Biochemist: A lone tryptophan marks the site on our target, a probable acetyltransferase from Parvibaculaceae.

The target reads: MFRAHINQNLCFLMVDATDTPIGFAICGVLDRALHLYELAIVPEHGGKGLGKALIEKVCAESKLRGLDAVTLSTFTDVAWNGPFYERVGFHSLDDDELSPGLHLVKNHEADIGLTHRCIMRREIK

The starting 70-residue minibinder reads: MVKIYAHPLNEEVVVNVSGKKVRISFFKLLLEGLDEDEPITFDDLDEFGEKLKELLSEATGTDEFEFYVR

A model of the two together, with the target as the first chain:
């Protein structure tokens, strides 16, 4: 059963020049990594690298906390997802590479009806 | 122009929602109805994400999102 304390989780909030919230990321410590549970950004002004910027903040936080990596789960049947994350330094994990917490993530995703999911990992130095 | 802030879930933030400053407590938003010593579950995080999308929709006037994860 996945269980976490409130101080192991955080929200990254992206705001524009008027302090309007336009994006967020929900992360939490999972084993020795910071797991990115959700990342969402409203569409505005086109491909501005906002997703990459938010991911870099998540990676910086993982480093500050002395963790080994950032992990995430994404759809394998959305053609741009894999290439995007690979360009920002993630690689796919096989099932035998999953930490205990990542197995719990996959089990939860299956329980709520998500299919065609892959776990990816970026190492933090 | 765009700024990104990291907030532990026990903090409050002030954001602009449709021209008004709104104080948001992530703890109340996420953990409403939980005892203060109960652990957070995946279901709690899923619900928190839905509440954040509602906030963004209200603040921006759109319910369209680009999802990079999930």
């Amino acid at each position: 059963m996945f269980r976490a304390h409130i101080n192991q989780n955080l929200c990254f909030l992206m705001v524009d020049a008027t302090d309007t919230p336009i994006g967020f990321a929900i992360c939490g410590v999972l084993d020795r990594a910071l797991h990115l549970y959700e990342l969402a950004i409203v569409p505005e002004h086109g491909g501005k690298g906002l997703g990459k910027a938010l991911i870099e903040k998540v990676c910086a936080e993982s480093k500050l906390r002395g963790l080994d990596a950032v992990t995430l789960s994404t759809f394998t049947d959305v053609a741009w997802n894999g290439p995007f994350y690979e360009r920002v330094g993630f690689h796919s994990l096989d099932d035998d590479e999953l930490s205990p917490g990542l197995h719990l993530v996959k089990n939860h995703e299956a329980d709520i009806g998500l299919t065609h999911r892959c776990i990816m990992r970026r190492e933090i130095k | 122009m765009v700024k990104i802030y990291a907030h532990p879930l026990n903090e409050e933030v002030v954001v602009n929602v449709s021209g008004k400053k709104v104080r948001i407590s992530f703890f109340k938003l996420l953990l409403e109805g939980l005892d203060e010593d109960e652990p957070i579950t995946f279901d709690d995080l899923d619900e928190f994400g839905e509440k954040l999308k509602e906030l963004l929709s209200e603040a921006t006037g759109t319910d369209e999102f680009e999802f990079y994860v999930r």

Structural biologist: That is target W80, which joins F84 and Y85 around binder Y68. All structures and binding outcomes here are computed, not measured. Each variant changes binder residues in the template, the best design so far; the partners we name belong to the target.

Biochemist: In the binder's helix, F48 touches target C11 and I26, while G49 grazes F24, I26 and E38. After F48L+G49L, how well does it bind?

Structural biologist: Less well, by prediction. L49 packs against those three, but L48 loses C11. The added bulk may not repay the missing ring.

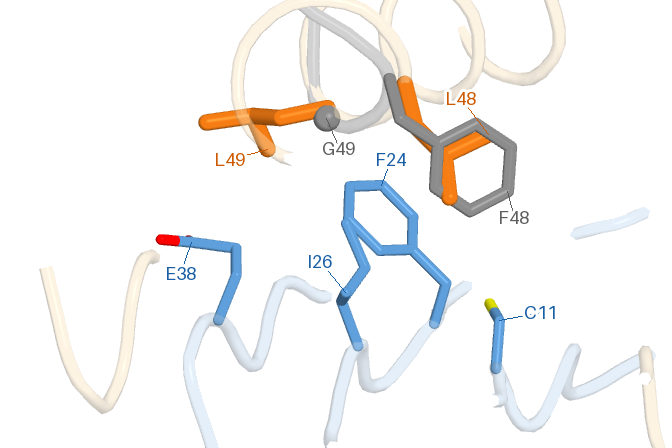
F48L+G49L, old side chains gray and new orange, with target C11, F24, I26 and E38 in blue. The close-ups each come from a single predicted structure, whose polar contacts are dashed; the text counts only contacts that most of the models share.

Biochemist: Helix residue L52 meets target F24 and I26; E64, in strand 4, brushes V42 and P43. Briefly, L52N+E64Q and binding?

Structural biologist: Predicted to impair it. N52 loses I26 and Q64 stays peripheral. A polar amide probably suits that greasy patch poorly.

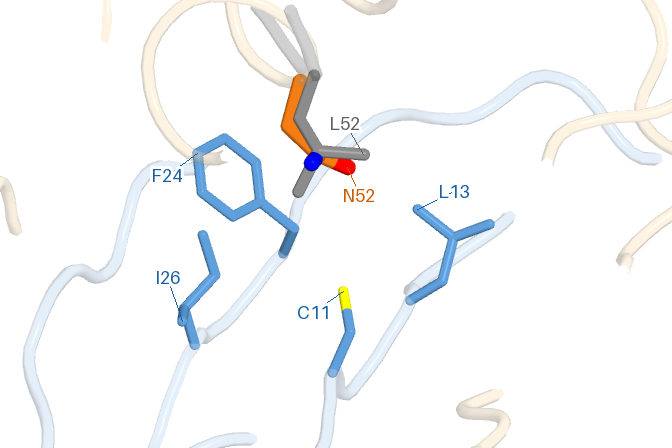
L52N beside target F24 and I26.

Biochemist: In the loops, L9 touches target I6 and N9 through C11, I40 meets A4 and I6, and T41 skims F2. Strand residue V69 lies against L36, L72 and their neighbours. Does binding rise with L9I+I40M+T41K+V69I?

Structural biologist: No, predicted binding falls. I9 trades C11 for a backbone bond to N9, M40 trades A4 for N9, and K41 has no steady partner. I69 keeps its packing. No single cause stands out.

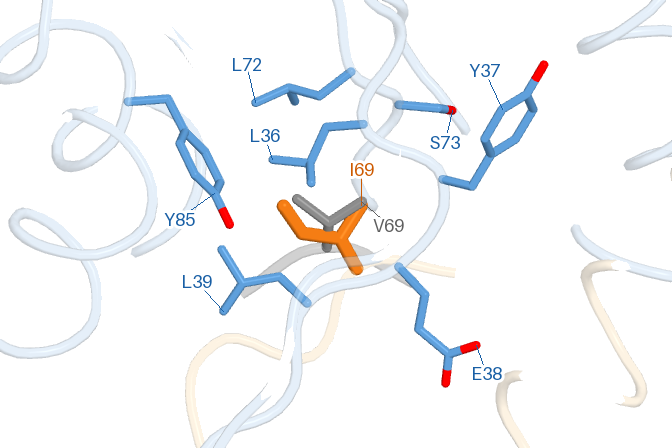
V69I among target L36, L39, L72 and Y85.

Biochemist: I4, in strand 1, nestles among target F12, M14 and L54. N16 bonds to T18 and D19, T41 skims F2, and T60 touches V42. Should I order I4P+N16Q+T41M+T60Y?

Structural biologist: Expected binding is far worse, with no reliable placement. Proline lacks an amide hydrogen and may distort the strand that pairs with the target, though it isn't tested alone.

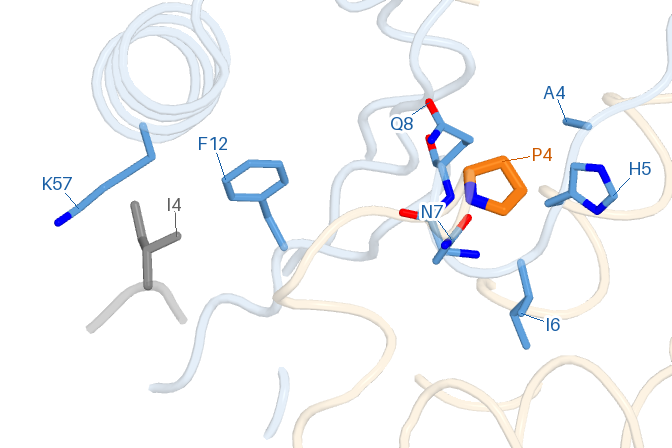
I4P laid onto the earlier pose, near target F12 and K57.

Biochemist: I40 bonds to target A4's backbone and touches I6; helix residue D43 hardly reaches H108. How well does I40M+D43F bind?

Structural biologist: Probably less well, the model says. M40 keeps I6 without the A4 bond, and F43 only grazes H108. Leaving that ring with so little to cover may be costly.

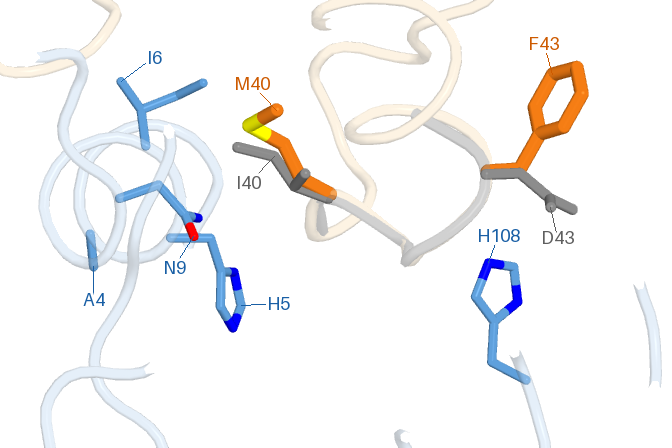
I40M+D43F with target A4, I6 and H108.

Biochemist: L9 sits by target I6, and helix residue L56 spans P21 through F24 and V42. E64 brushes P43, and E66 touches it while pairing with I41. What does L9M+L56F+E64Q+E66M do?

Structural biologist: It impairs predicted binding. M9 disengages, while F56 adds L13, Q64 meets P43 and M66 reaches G46. The binder shifts, perhaps to fit the ring, and loses contacts near its N-terminus.

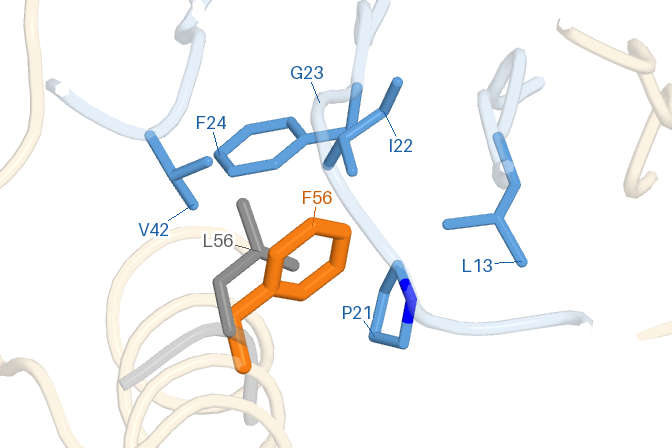
L56F against target L13, P21 and F24.

Biochemist: Take L9, L56 and E66 again, plus helix residue L45, which touches target Y37. Does binding rise with L9M+L45F+L56R+E66A?

Structural biologist: No, it falls sharply in the prediction, and the pose becomes uncertain. Arginine's charge on a nonpolar patch is one plausible cause.

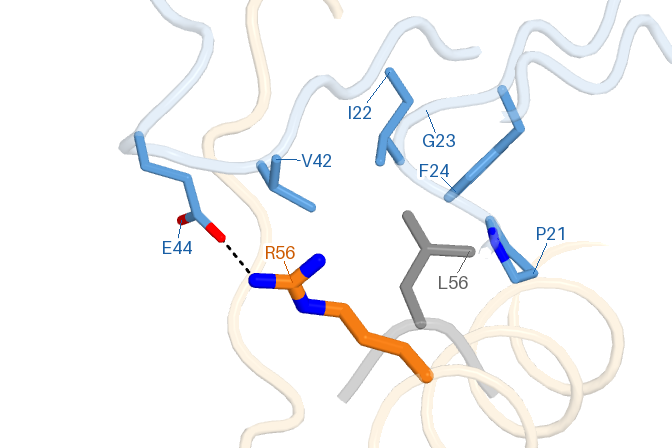
L56R near target P21, F24 and V42.

Biochemist: V2 touches target M14 and L50, strand residues K3 and N16 pair with V15 and D19, and E64 brushes P43. Is V2W+K3F+N16Q+E64L better or worse than the template?

Structural biologist: Worse; computed binding drops. L64 meets P43, but the binder moves, and W2, F3 and Q16 lose their hold. The bulky rings may disturb strand 1.

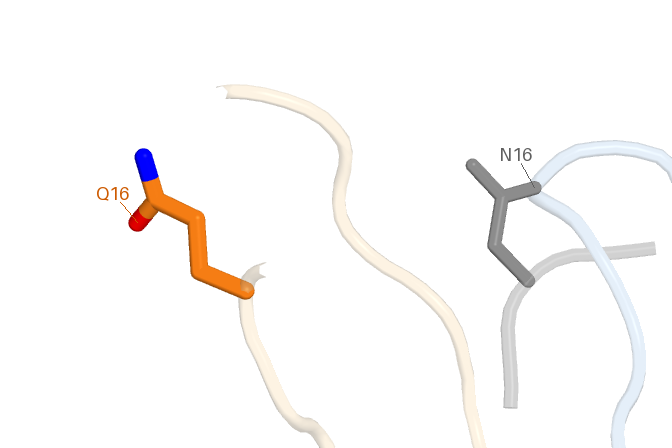
N16Q, with the old binder laid onto the new pose and no target residue close enough to draw.

Biochemist: Loop residue L9 touches target I6 and N9 through C11, and helix residue D46 hydrogen-bonds to H108. After L9P+D46E, how well does it bind?

Structural biologist: Better than before, by prediction, so this becomes the template. Neither new residue has a steady partner, although binder F26 gains L13 and R70 bonds to R117. Proline may stiffen the loop, but the contacts don't settle the cause.

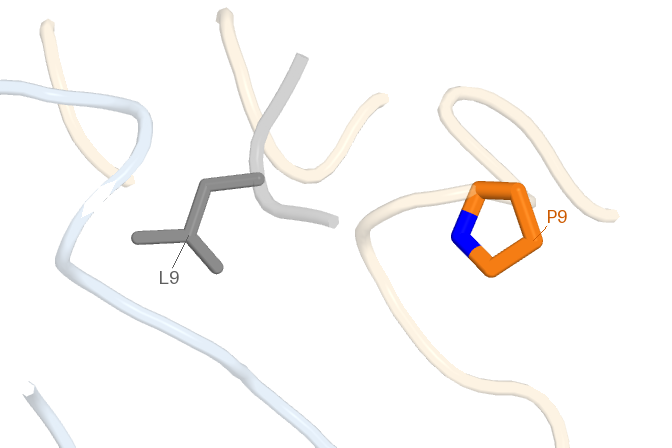
L9P, with the old binder laid onto the new pose and no target residue within drawing range.

Biochemist: M1 and Y5 pair with target A17 and L13, I4 rests on F12 and M14, and L45 on Y37. Briefly, M1K+I4S+Y5L+L45M?

Structural biologist: It badly impairs modelled binding, leaving no trustworthy pose. Small, polar serine may remove a hydrophobic anchor, though the other changes could contribute.

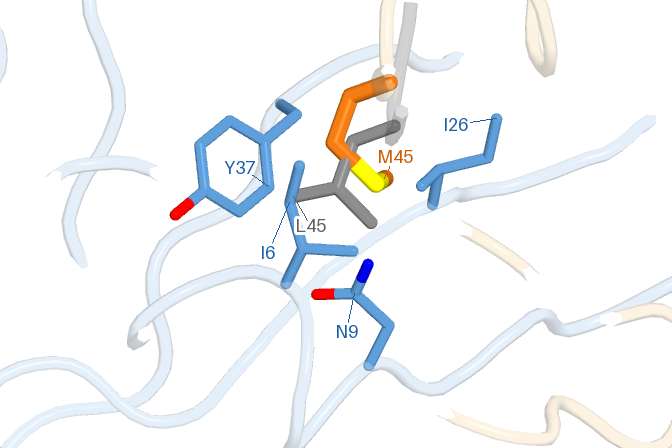
L45M near target I26 and Y37.

Biochemist: V2 touches target M14 and L50, and H7, in strand 1, only pairs with C11's backbone. I40 meets A4, I6 and N9, and L45 meets Y37. Does V2L+H7F+I40L+L45I raise binding?

Structural biologist: Yes, predicted binding rises, and all four carry forward. L2 touches D16 and L50, L40 keeps only N9, and I45 keeps Y37. F7 retains the pairing and covers C11 and L13, plausibly reinforcing the strand with hydrophobic packing.

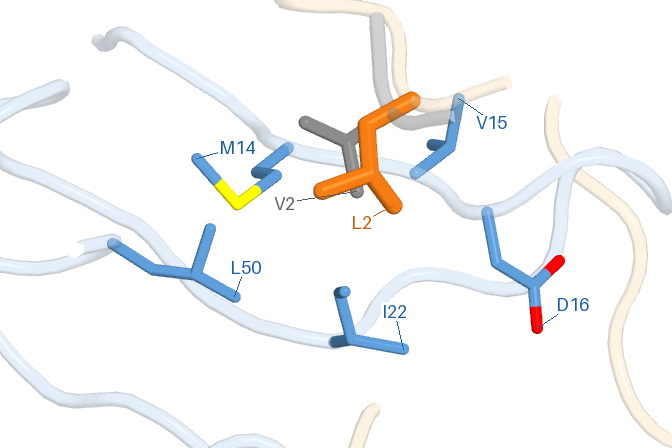
V2L beside target M14, D16 and L50.

Biochemist: Loop residue F26 now covers target N9 through C11 and I26. E46 now bonds to H108, D43 grazes it, and strand residue F67 touches A40. Is F26E+D43E+E46S+F67I worth ordering?

Structural biologist: Expected binding drops steeply. E26, E43 and S46 hold nothing steadily, and I67 scarcely reaches A40. Losing two packed rings and a hydrogen bond probably adds up.

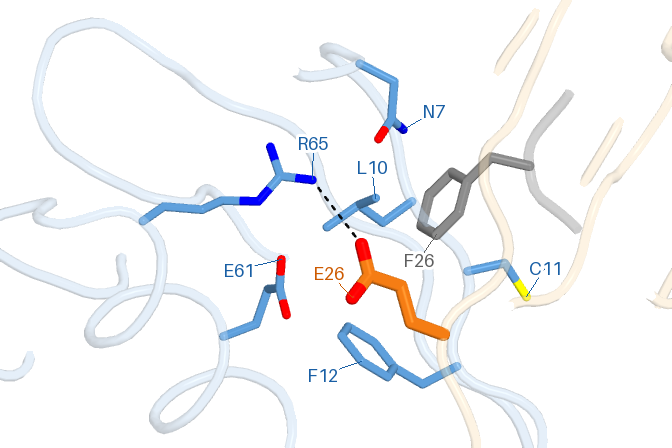
F26E near target L10, C11 and F12, with the old binder laid onto the new pose.

Biochemist: With E46 on target H108 and L56 across P21 through F24 and V42, how well does E46F+L56E bind?

Structural biologist: Far less well, the model suggests. F46 loses H108 and E56 loses V42. Phenylalanine cannot replace the hydrogen bond, and burying a carboxylate is probably expensive.

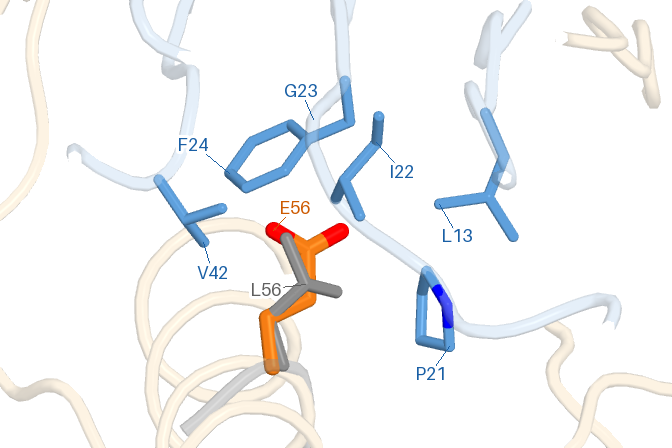
L56E with target P21, F24 and V42.

Biochemist: L2 touches target D16 and L50; F7 covers C11 and L13. What does reverting them, L2V+F7H, do?

Structural biologist: It greatly impairs predicted binding. V2 returns to M14, and H7 keeps only its backbone bond. At least one of L2 and F7 appears important, but this doesn't separate them.

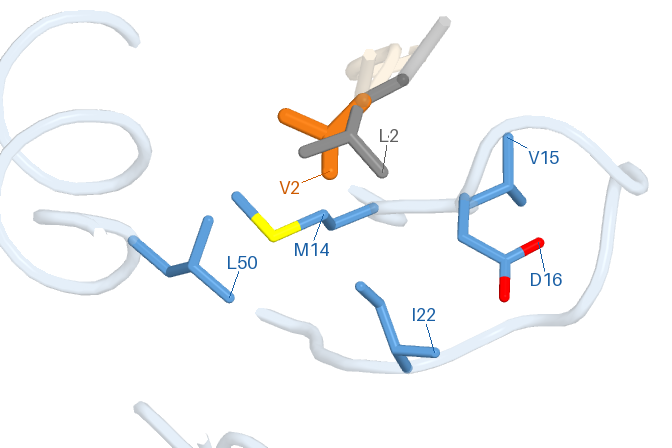
L2V beside target M14, D16 and L50.

Biochemist: A6 touches target L10 and F12, V15 touches P21, and T62 touches V42. Y68, in strand 4, lies among L39, I41, G51 and F84. Does binding rise with A6N+V15I+T62W+Y68N?

Structural biologist: No, computed binding plunges. I15 keeps P21 and W62 adds P43 and E44, but N6 loses L10 and N68 hardly touches anything. Emptying the tyrosine's pocket is a likely contributor.

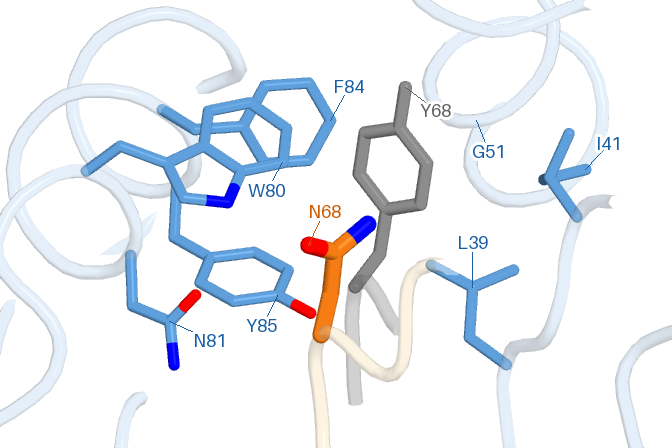
Y68N among target L39, I41, W80 and F84.

Biochemist: F67 rests on target A40, next to Y68 in that pocket. Would F67V+Y68L be a better or worse order?

Structural biologist: Worse, by prediction. V67 only skims A40; L68 keeps its backbone bonds but loses I41, G51 and F84. These hydrophobic replacements seem too short.

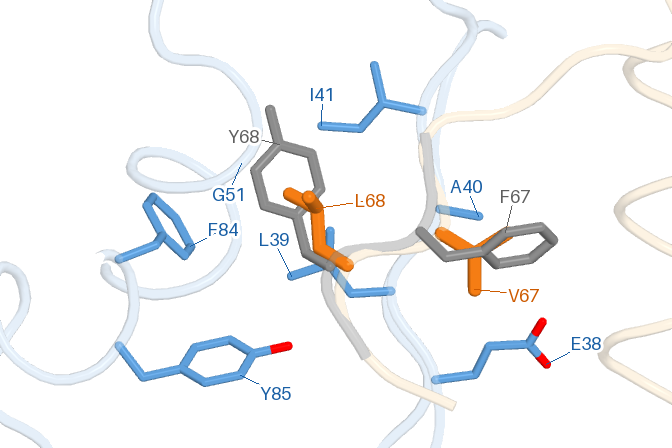
F67V+Y68L with target A40, I41, G51 and F84.

Biochemist: L52 touches target F24 and I26, and terminal R70 bonds through its backbone to R117. After L52A+R70Y, how well does it bind?

Structural biologist: Much less well, in the model. Y70 keeps that bond and adds F75, but A52 loses I26. As with asparagine here, losing leucine's nonpolar reach may be the problem.

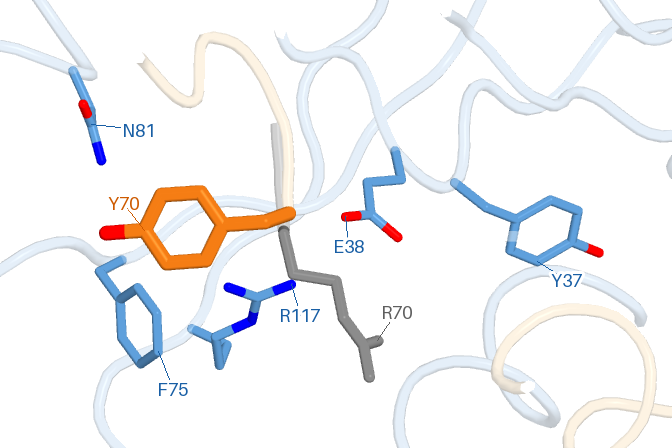
R70Y near target F75 and R117.

Biochemist: Which design comes out best?

Structural biologist: The one carrying V2L+H7F+L9P+I40L+L45I+D46E, predicted to bind far better than the start: MLKIYAFPPNEEVVVNVSGKKVRISFFKLLLEGLDEDEPLTFDDIEEFGEKLKELLSEATGTDEFEFYVR

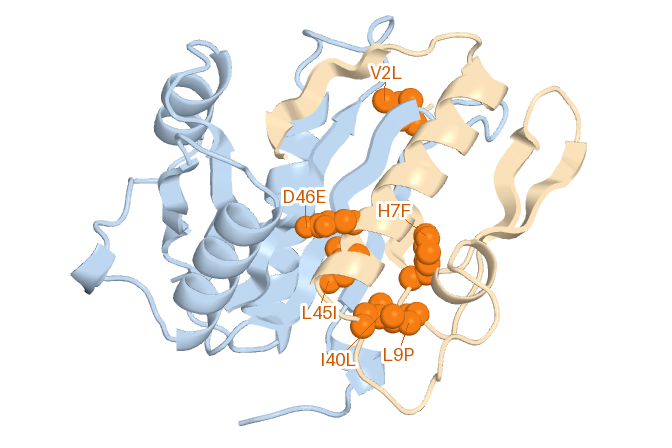
The final complex, target pale blue and binder pale orange, with side chains that differ from the start as orange spheres.

Biochemist: So what does this target want from a binder?

Structural biologist: The predictions favor two paired strands backed by hydrophobic side chains. Strand 1 follows target C11 to V15, with binder I4 as an anchor and the L2 and F7 combination supporting it. Strand 4 follows target L39 to I41 and appears to need aromatics at binder positions 67 and 68. On the helix, they favor F48, L52 and L56 over the nonpolar surface around target F24 and I26, and a hydrogen-bond partner for target H108 at position 46. In the binder's loops, they favor keeping P9 and aromatic F26.

They disfavor charge at 26 or 56, proline or serine at 4, and smaller side chains at 52 or 68. Since the changes all come in groups, each single-position preference remains an inference.